Interviewer: The target is the autoproteolytic subunit of translesion error-prone DNA polymerase V: MSFSILGPIAEGGLKLPLCSFRVPAGFPSPAADHIEAHISLDEVLNIRAPHVYLVSIAGESMQGAGIFEGDLAVVDRALEPVHGHIVVALLNNEPVCKRLCLRGKEVILLSENPKYPPRYVLEGDELVIWGVITCSVRSHV

The starting nanobody, numbered sequentially along its chain, is: QLQLVESGGGLVQAGGSMRLSCAASRNIRFDINGWHRQAPGKQRELVAKIYFRRTTYADSVKGRFTISRDNTKNTVYLQMNSLKVEDTAVYYCAAEDPLLGEKYWGQGTQVTVSS

Here is the predicted structure of the unmutated complex.
């Protein structure tokens, strides 16, 4: 199992101060003097639509893209999958999380880990893309 | 919740062509979309399905029928050419999300092919 669906995202996030530390020298207070706006995490992650889901990532196949086991991934189910997107999908009913490579008529699923070779989607395979990963969230605690 | 509404059915002479449409109430780009048909006294059978960059067809319609999807209109089409009397059936649109375990059907549209 390369991922688990946690569900759609609830509406309405808390607005938090957006701080800027773009000037490296001399500011007296980073919090008060650098607050540019108040914004919700929903707005930052663009997750305020019913077609957005959270999934939990399992395994190591996407480490080279900065997506690790235990991460949360935001999945957009309205975004058209194109070459270079990271997708969550079923390949022959097996859940997979891979980078989509489209070359003419060829469809190739790439891991972001040298342990895992490219998987060519052949005529007899059934690939059902479920959504496109737009961002991921990793806890460091 | 997904609603599917078929249109485009009717009466056509053998050898003719017809295009069925299936309008969906939401984005269906990530569903398995399909057309099924049911002739009187027979079980419903798969005619065609479309998923990511692939289509499949029942042997009885290969080369005559083409399934397509317009994701900007949330619509699935079935172009039926070289129609035969045995193609006479009620045609049903389907959408399936195999990860969530959801499957939806339209009400059906009658296609009648006269000799």
């Amino acid at each position: 199992m390369s991922f688990s669906i946690l569900g759609p995202i609830a509406e309405g996030g808390l607005k938090l101060p957006l701080c800027s530390f773009r000037v490296p020298a001399g500011f007296p207070s980073p919090a008060a003097d650098h607050i540019e706006a108040h914004i919700s995490l929903d707005e930052v992650l663009n997750i305020r639509a019913p077609h957005v889901y959270l999934v939990s990532i399992a395994g190591e196949s996407m480490q080279g893209a900065g997506i690790f086991e235990g991460d949360l991934a935001v999945v957009d189910r309205a975004l058209e999958p194109v070459h270079g997107h990271i997708v969550v999908a079923l390949l022959n009913n097996e859940p997979v999380c891979k980078r989509l490579c489209l070359r003419g008529k060829e469809v190739i699923l790439l891991s972001e880990n040298p342990k895992y070779p490219p998987r060519y989607v052949l005529e007899g395979d059934e690939l059902v893309i479920w959504g496109v990963i737009t961002c991921s969230v990793r806890s460091h605690v | 919740q997904l609603q599917l509404v078929e249109s485009g059915g009717g009466l056509v002479q053998a050898g003719g062509s017809m295009r069925l449409s299936c309008a969906a109430s939401r984005n269906i780009r990530f569903d398995i979309n399909g057309w099924h048909r049911q002739a009187p006294g027979k079980q419903r059978e798969l005619v065609a399905k479309i998923y990511f960059r692939r289509t499949t067809y029942a042997d009885s319609v290969k080369g005559r029928f083409t399934i397509s999807r317009d994701n900007t209109k949330n619509t699935v089409y079935l172009q039926m050419n070289s129609l035969k009397v045995e193609d006479t059936a009620v045609y049903y649109c389907a959408a399936e999300d195999p990860l969530l375990g959801e499957k939806y059907w339209g009400q059906g549209t009658q296609v009648t092919v006269s000799s």

Designer: Every structure and change in binding here is computed, not measured.

Interviewer: Is binding gained or reduced with R53->E in the binder's CDR2?

Designer: Reduced, and sharply, the prediction says. R53 rests against target L102 and V107 and hydrogen-bonds to the backbone of G104. Glutamate is shorter and cannot donate that bond, which may matter, but the candidate has no reliable pose to inspect. The start remains the running best.

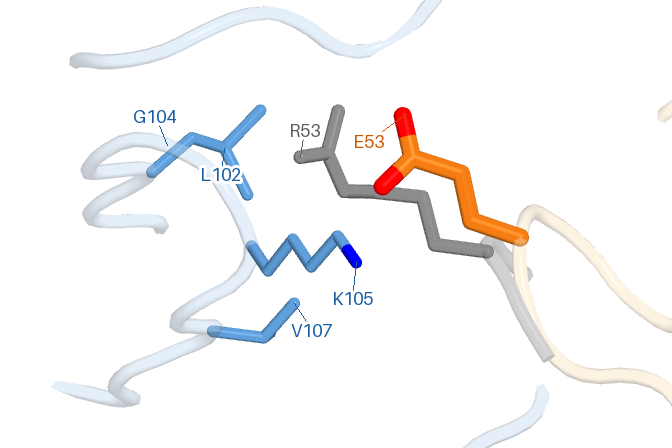
R53->E laid onto the earlier pose, with the old side chain gray, the new one orange, and target L102, G104 and V107 blue. Throughout, dashed lines are the polar contacts of just the one model drawn; only those that persist from model to model count as bonds in the text.

Interviewer: Give a verdict on L99->F in CDR3: tighter, looser, or the same binding?

Designer: About the same, as modelled. Leucine sits among the target's hydrophobic F3, I5, L90 and W130. Phenylalanine keeps those contacts and also reaches V88 and A89, so the pocket seems to accept a ring without rewarding it. Leucine stays.

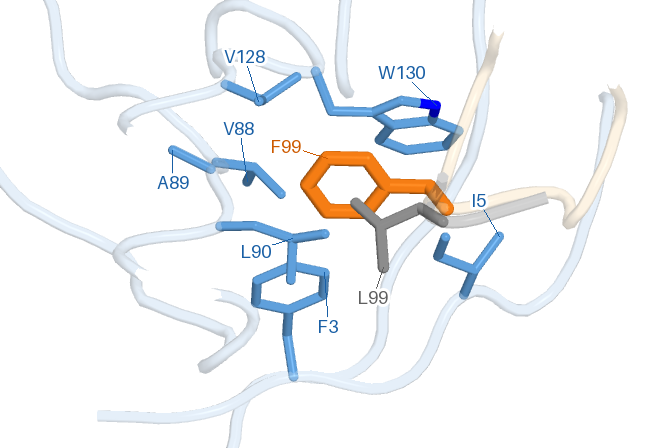
L99->F among target F3, I5, V88, A89, L90 and W130.

Interviewer: What's your best estimate: does L99->Y strengthen, weaken or preserve binding?

Designer: Weakens it greatly, by this estimate, and the swap is dropped. No dependable pose emerges. Since tyrosine differs from phenylalanine only by a hydroxyl, I infer that leucine's greasy pocket has trouble accommodating that polar tip.

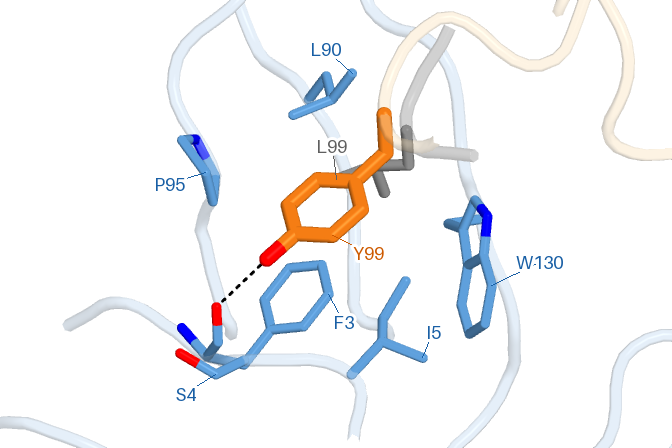
L99->Y with target F3, I5, L90, P95 and W130.

Interviewer: Is binding lost with Y51->S and R53->L together in CDR2?

Designer: Yes, predicted binding declines steeply. In the running best, Y51 leans on target E126, and R53 makes a bond to target G104 that leucine's side chain cannot. This candidate cannot be placed with confidence, and I can't divide the blame. The pair is set aside.

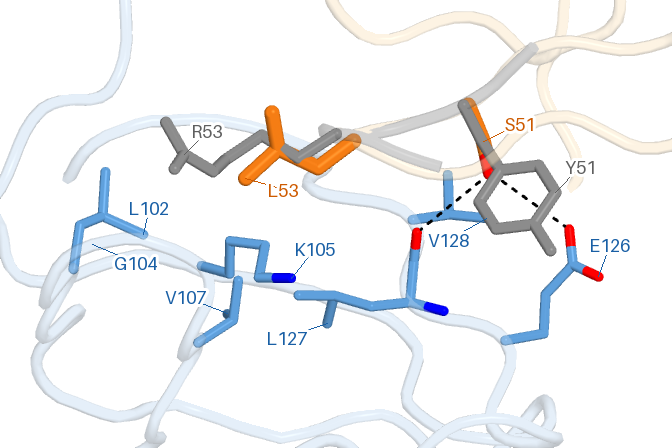
Y51->S and R53->L with target L102, G104, V107, E126 and L127.

Interviewer: Say what Y51->W with F52->R does to the interaction.

Designer: It loosens the modelled interaction severely, so neither is kept. Next to Y51's contact with target E126, binder F52 occupies a nonpolar patch of target P81, L100, L102, V107 and I129. A charge there could be costly, as could tryptophan's bulk next door, but there is no trustworthy pose to consult.

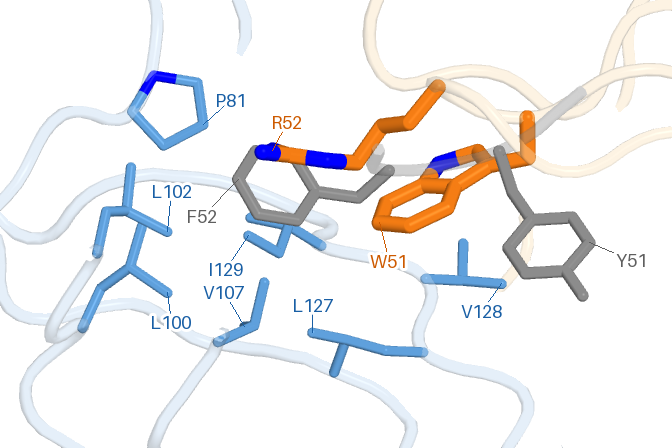
Y51->W and F52->R with target P81, L100, L102, V107 and I129.

Interviewer: What's the binding verdict on D31->E in CDR1?

Designer: Favorable: stronger predicted binding. Aspartate has no consistent contact with the target, whereas glutamate forms a salt bridge with target R77. The extra methylene probably brings the same charge within reach. This becomes the running best.

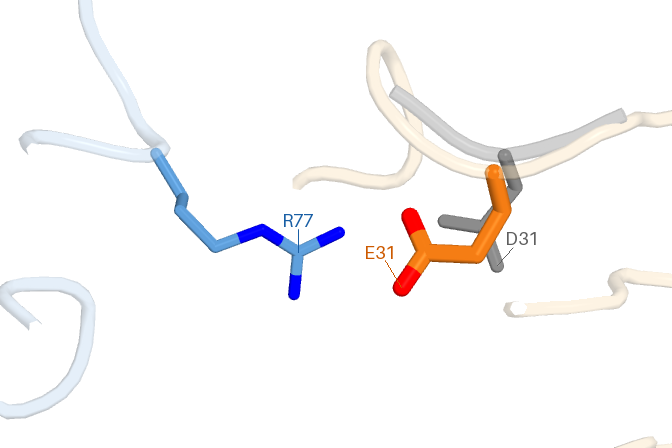
D31->E beside target R77.

Interviewer: Is binding gained or reduced with F30->G, also in CDR1?

Designer: Gained, by a large predicted margin. Phenylalanine lies against target R77, A78, P81, I129, W130 and G131, while glycine offers just a backbone hydrogen bond to R77. Elsewhere, though, binder Y51 gains a hydrogen bond to target E126 and contact with L127, and binder F52 pairs backbone to backbone with L127.

Removing the ring may let CDR2 settle against that target strand. This apparently outweighs losing the bond from binder N27 to target R77 and the salt bridge from binder K49 to target E126. G30 joins E31 in the running best.

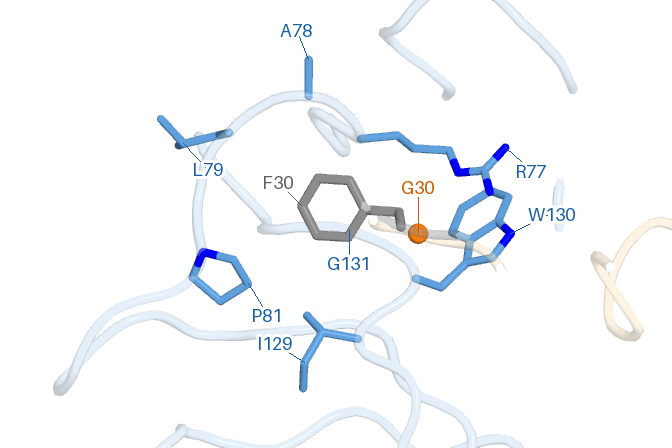
F30->G with target R77, A78, P81, I129 and W130.

Interviewer: Tighter, looser, or the same with R53->I plus L99->N?

Designer: Far looser in the prediction, with no convincing pose. Isoleucine cannot supply R53's hydrogen bond to target G104, and asparagine is a polar replacement for a leucine nestled among target F3, I5, L90, P95 and W130. Either could hurt, and neither carries forward.

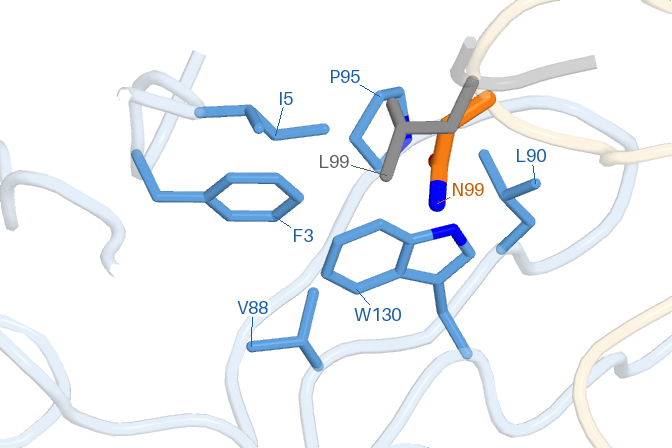
L99->N laid onto the earlier pose, with target F3, I5, L90, P95 and W130.

Interviewer: Would you estimate that L99->K strengthens, weakens or preserves binding?

Designer: Weakens it greatly, by this estimate. Lysine holds none of leucine's pocket contacts steadily, and neighboring binder L100 comes away from target Y53 and W130. A new hydrogen bond from binder N71 to target E80 doesn't compensate. The cost of burying a charge is the likely reason, and leucine stays.

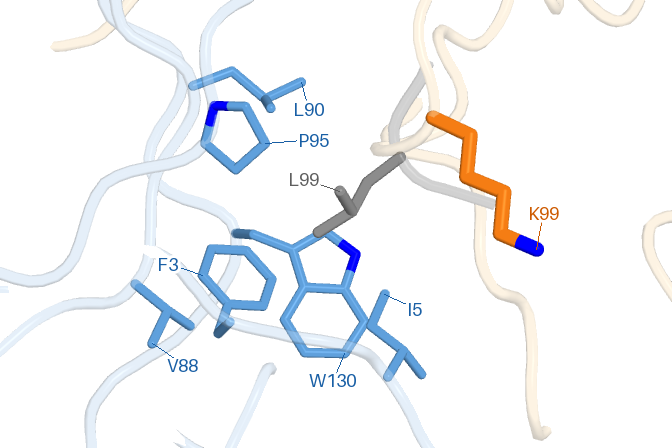
L99->K with target F3, I5, L90, P95 and W130.

Interviewer: Is binding lost with R54->S in CDR2 and D97->N in CDR3?

Designer: Yes, computed binding falls a long way. R54 hydrogen-bonds to the backbone of target V121, while serine only grazes D125. D97 has a salt bridge to target R77 and a hydrogen bond to W130, while asparagine merely brushes both. Two polar anchors go at once, and the pair is rejected.

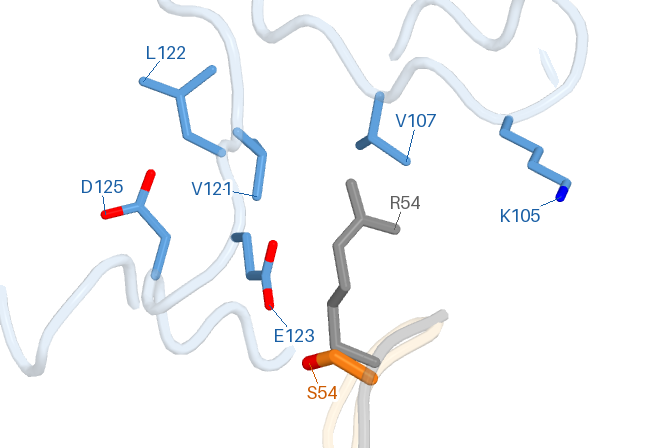
R54->S with target V121, L122, E123 and D125.

Interviewer: What does D97->N alone do to the interaction?

Designer: It loosens the predicted interaction, though less than the pair does, suggesting that R54->S has its own cost. The bonds to target R77 and W130 again fade, and binder R26 ends up near the like-charged R77. Binder E31 bridges to R77 here without making up the loss. The negative charge at 97 seems important, so aspartate stays.

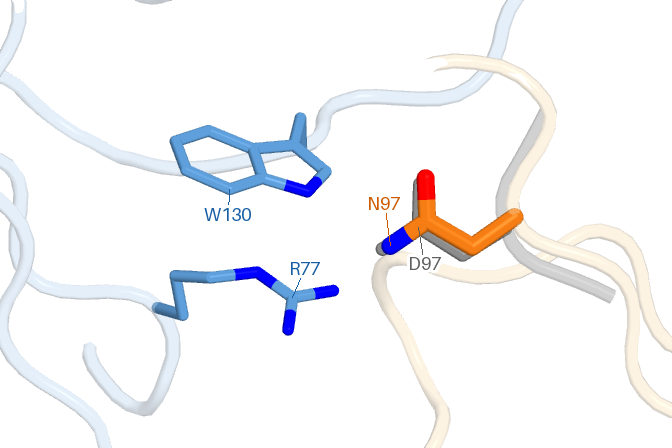
D97->N beside target R77 and W130.

Interviewer: What's the verdict on R29->V in CDR1 with R54->L?

Designer: Unfavorable: much weaker predicted binding. R29 hydrogen-bonds to the backbone of target A78 and L79 and lies along L79 and E80, but valine only skims that loop. Leucine at 54 loses the bond to target V121. Both swaps remove long hydrogen-bond donors, so their shares are unclear. Both arginines remain.

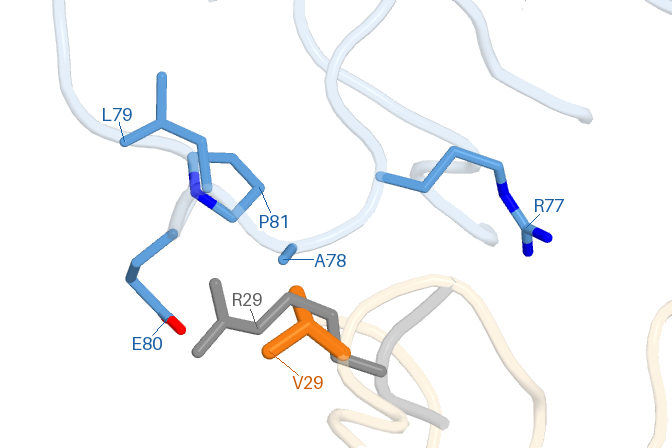
R29->V with target R77, A78, L79, E80 and P81.

Interviewer: Is binding gained or reduced with R54->E and the CDR3 swap L100->F?

Designer: Reduced, heavily, in the prediction. Glutamate gives up the bond to target V121 and sits at the fringe of acidic E123 and D125. Phenylalanine keeps leucine's contacts with target I5, Y53 and W130. Charge repulsion is plausible, but neither swap is isolated, and neither is kept.

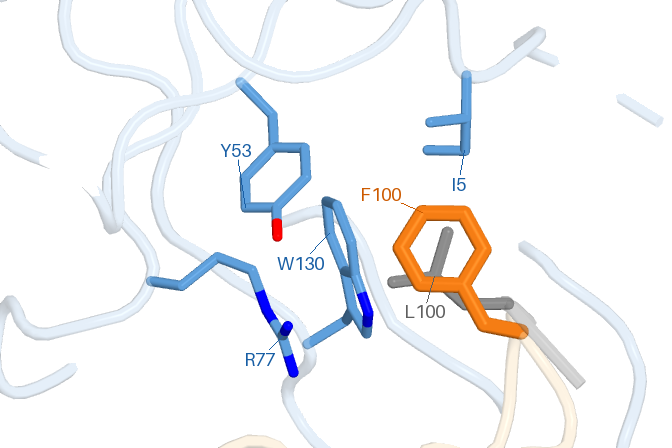
Binder L100->F with target I5, Y53, R77 and W130.

Interviewer: Give a verdict on L99->R: tighter, looser, or the same?

Designer: Looser, as modelled. Arginine still touches target I5, L90 and P95 and hydrogen-bonds to the backbone of F3, but loses leucine's packing against F3 and W130. That partial fit may explain why it suffers less than lysine. The running best is unchanged.

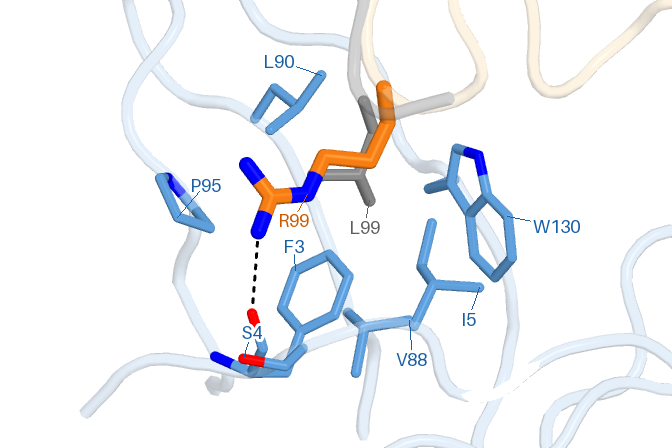
L99->R with target F3, I5, L90, P95 and W130.

Interviewer: By your best estimate, do E31->Y and Y51->S together strengthen, weaken or preserve binding?

Designer: They strengthen it, by this estimate. In the running best, E31 now only grazes target R77 and V128, and tyrosine likewise just brushes R77. Serine at 51 trades tyrosine's contacts with target E126, L127 and V128 for a hydrogen bond to the L127 backbone.

Binder N27 and K49 recover their bonds to target R77 and E126, and binder R54 gains one to the backbone of target D125, while binder R29 and F52 shed some packing. A smaller residue may suit the strand's edge, but neither swap can take the credit alone. Both enter the running best.

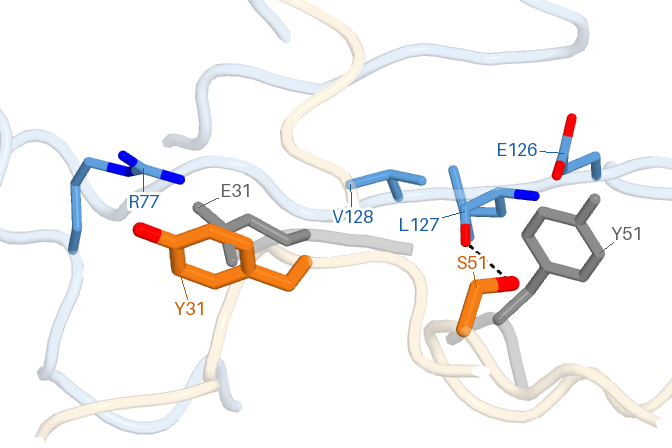
E31->Y and Y51->S with target R77, E126, L127 and V128.

Interviewer: Is binding lost with G30->A?

Designer: Yes, predicted binding declines. Glycine now hardly meets the target, while alanine presses against target R77 and W130. Meanwhile, binder N27 loses its bond to R77 and binder P98 leaves target V128. As with phenylalanine, a side chain here seems to gain local contact at the expense of the wider fit. Glycine stays.

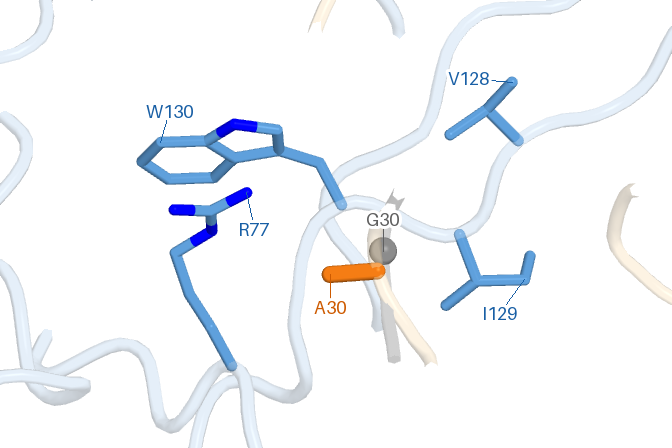
G30->A with target R77, V128, I129 and W130.

Interviewer: Say what R53->Y does to the interaction.

Designer: It greatly loosens the computed interaction. Arginine touches target L102 and bonds to G104. Tyrosine instead lies against target V107, V121, L122 and L127 and bonds to the backbone of V121 and L122. Binder R54 loses its own bonds to those two residues, and binder F52 loses its backbone pairing with L127. Tyrosine appears to displace its neighbors, so arginine stays.

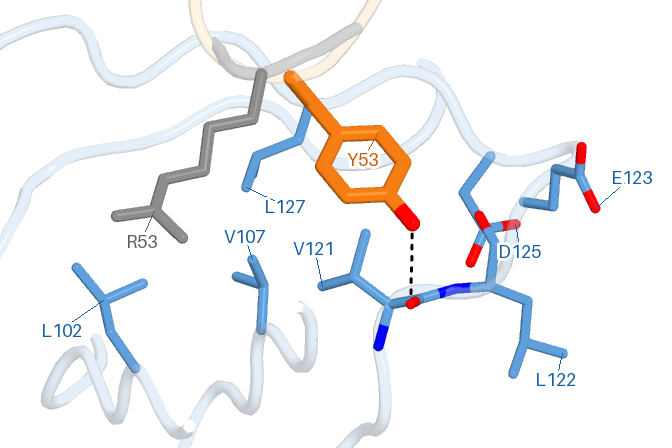
Binder R53->Y with target L102, V107, V121, L122 and L127.

Interviewer: What's the binding verdict on K49->R in CDR2 with L100->Y?

Designer: Unfavorable: much weaker binding is expected. Arginine preserves the salt bridge to target E126, but tyrosine keeps only target W130, losing I5 and Y53. Binder R54 also loses its bond to target D125, and binder L99 its contact with target P95. Poorer hydrophobic packing may contribute, though the swaps aren't separated. Neither is kept.

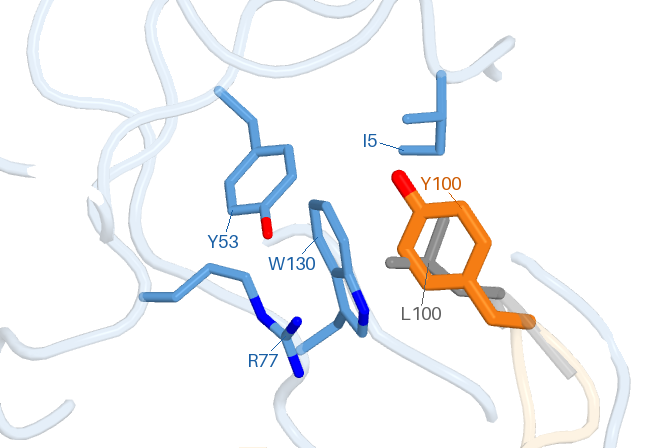
Binder L100->Y with target I5, Y53, R77 and W130.

Interviewer: Which candidate ranks best overall?

Designer: The one carrying F30->G, D31->Y and Y51->S relative to the start. It is predicted to bind far better, with a confidently modelled interface: QLQLVESGGGLVQAGGSMRLSCAASRNIRGYINGWHRQAPGKQRELVAKISFRRTTYADSVKGRFTISRDNTKNTVYLQMNSLKVEDTAVYYCAAEDPLLGEKYWGQGTQVTVSS

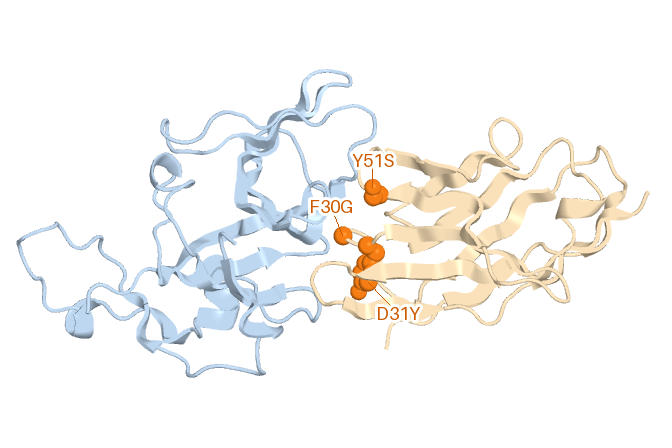
The whole final complex, with the target pale blue, the binder pale orange and side chains that differ from the start as orange spheres.

Interviewer: What does this target want from a binder?

Designer: In CDR3, the predictions favor hydrophobic residues at 98 to 100 against the surface around target I5, L90 and W130. Position 99 takes leucine or phenylalanine, and an acidic D97 holds target R77 and W130.

In CDR2, they favor S51, in the company of Y31, and a nonpolar F52 along the backbone of target L127, with K49 facing target E126. Arginines at 53 and 54 reach the backbone of the target's loops. In CDR1, R29 does likewise, and position 30 does best as glycine. The evidence for 29, 49, 51, 52, 54 and 100 comes from paired swaps, so it is less certain.

The predictions argue against a charge or polar tip at 99, a neutral amide at 97, glutamate or tyrosine at 53, and bulk at 30. They favor side chains that make their own contacts while leaving their neighbors' intact.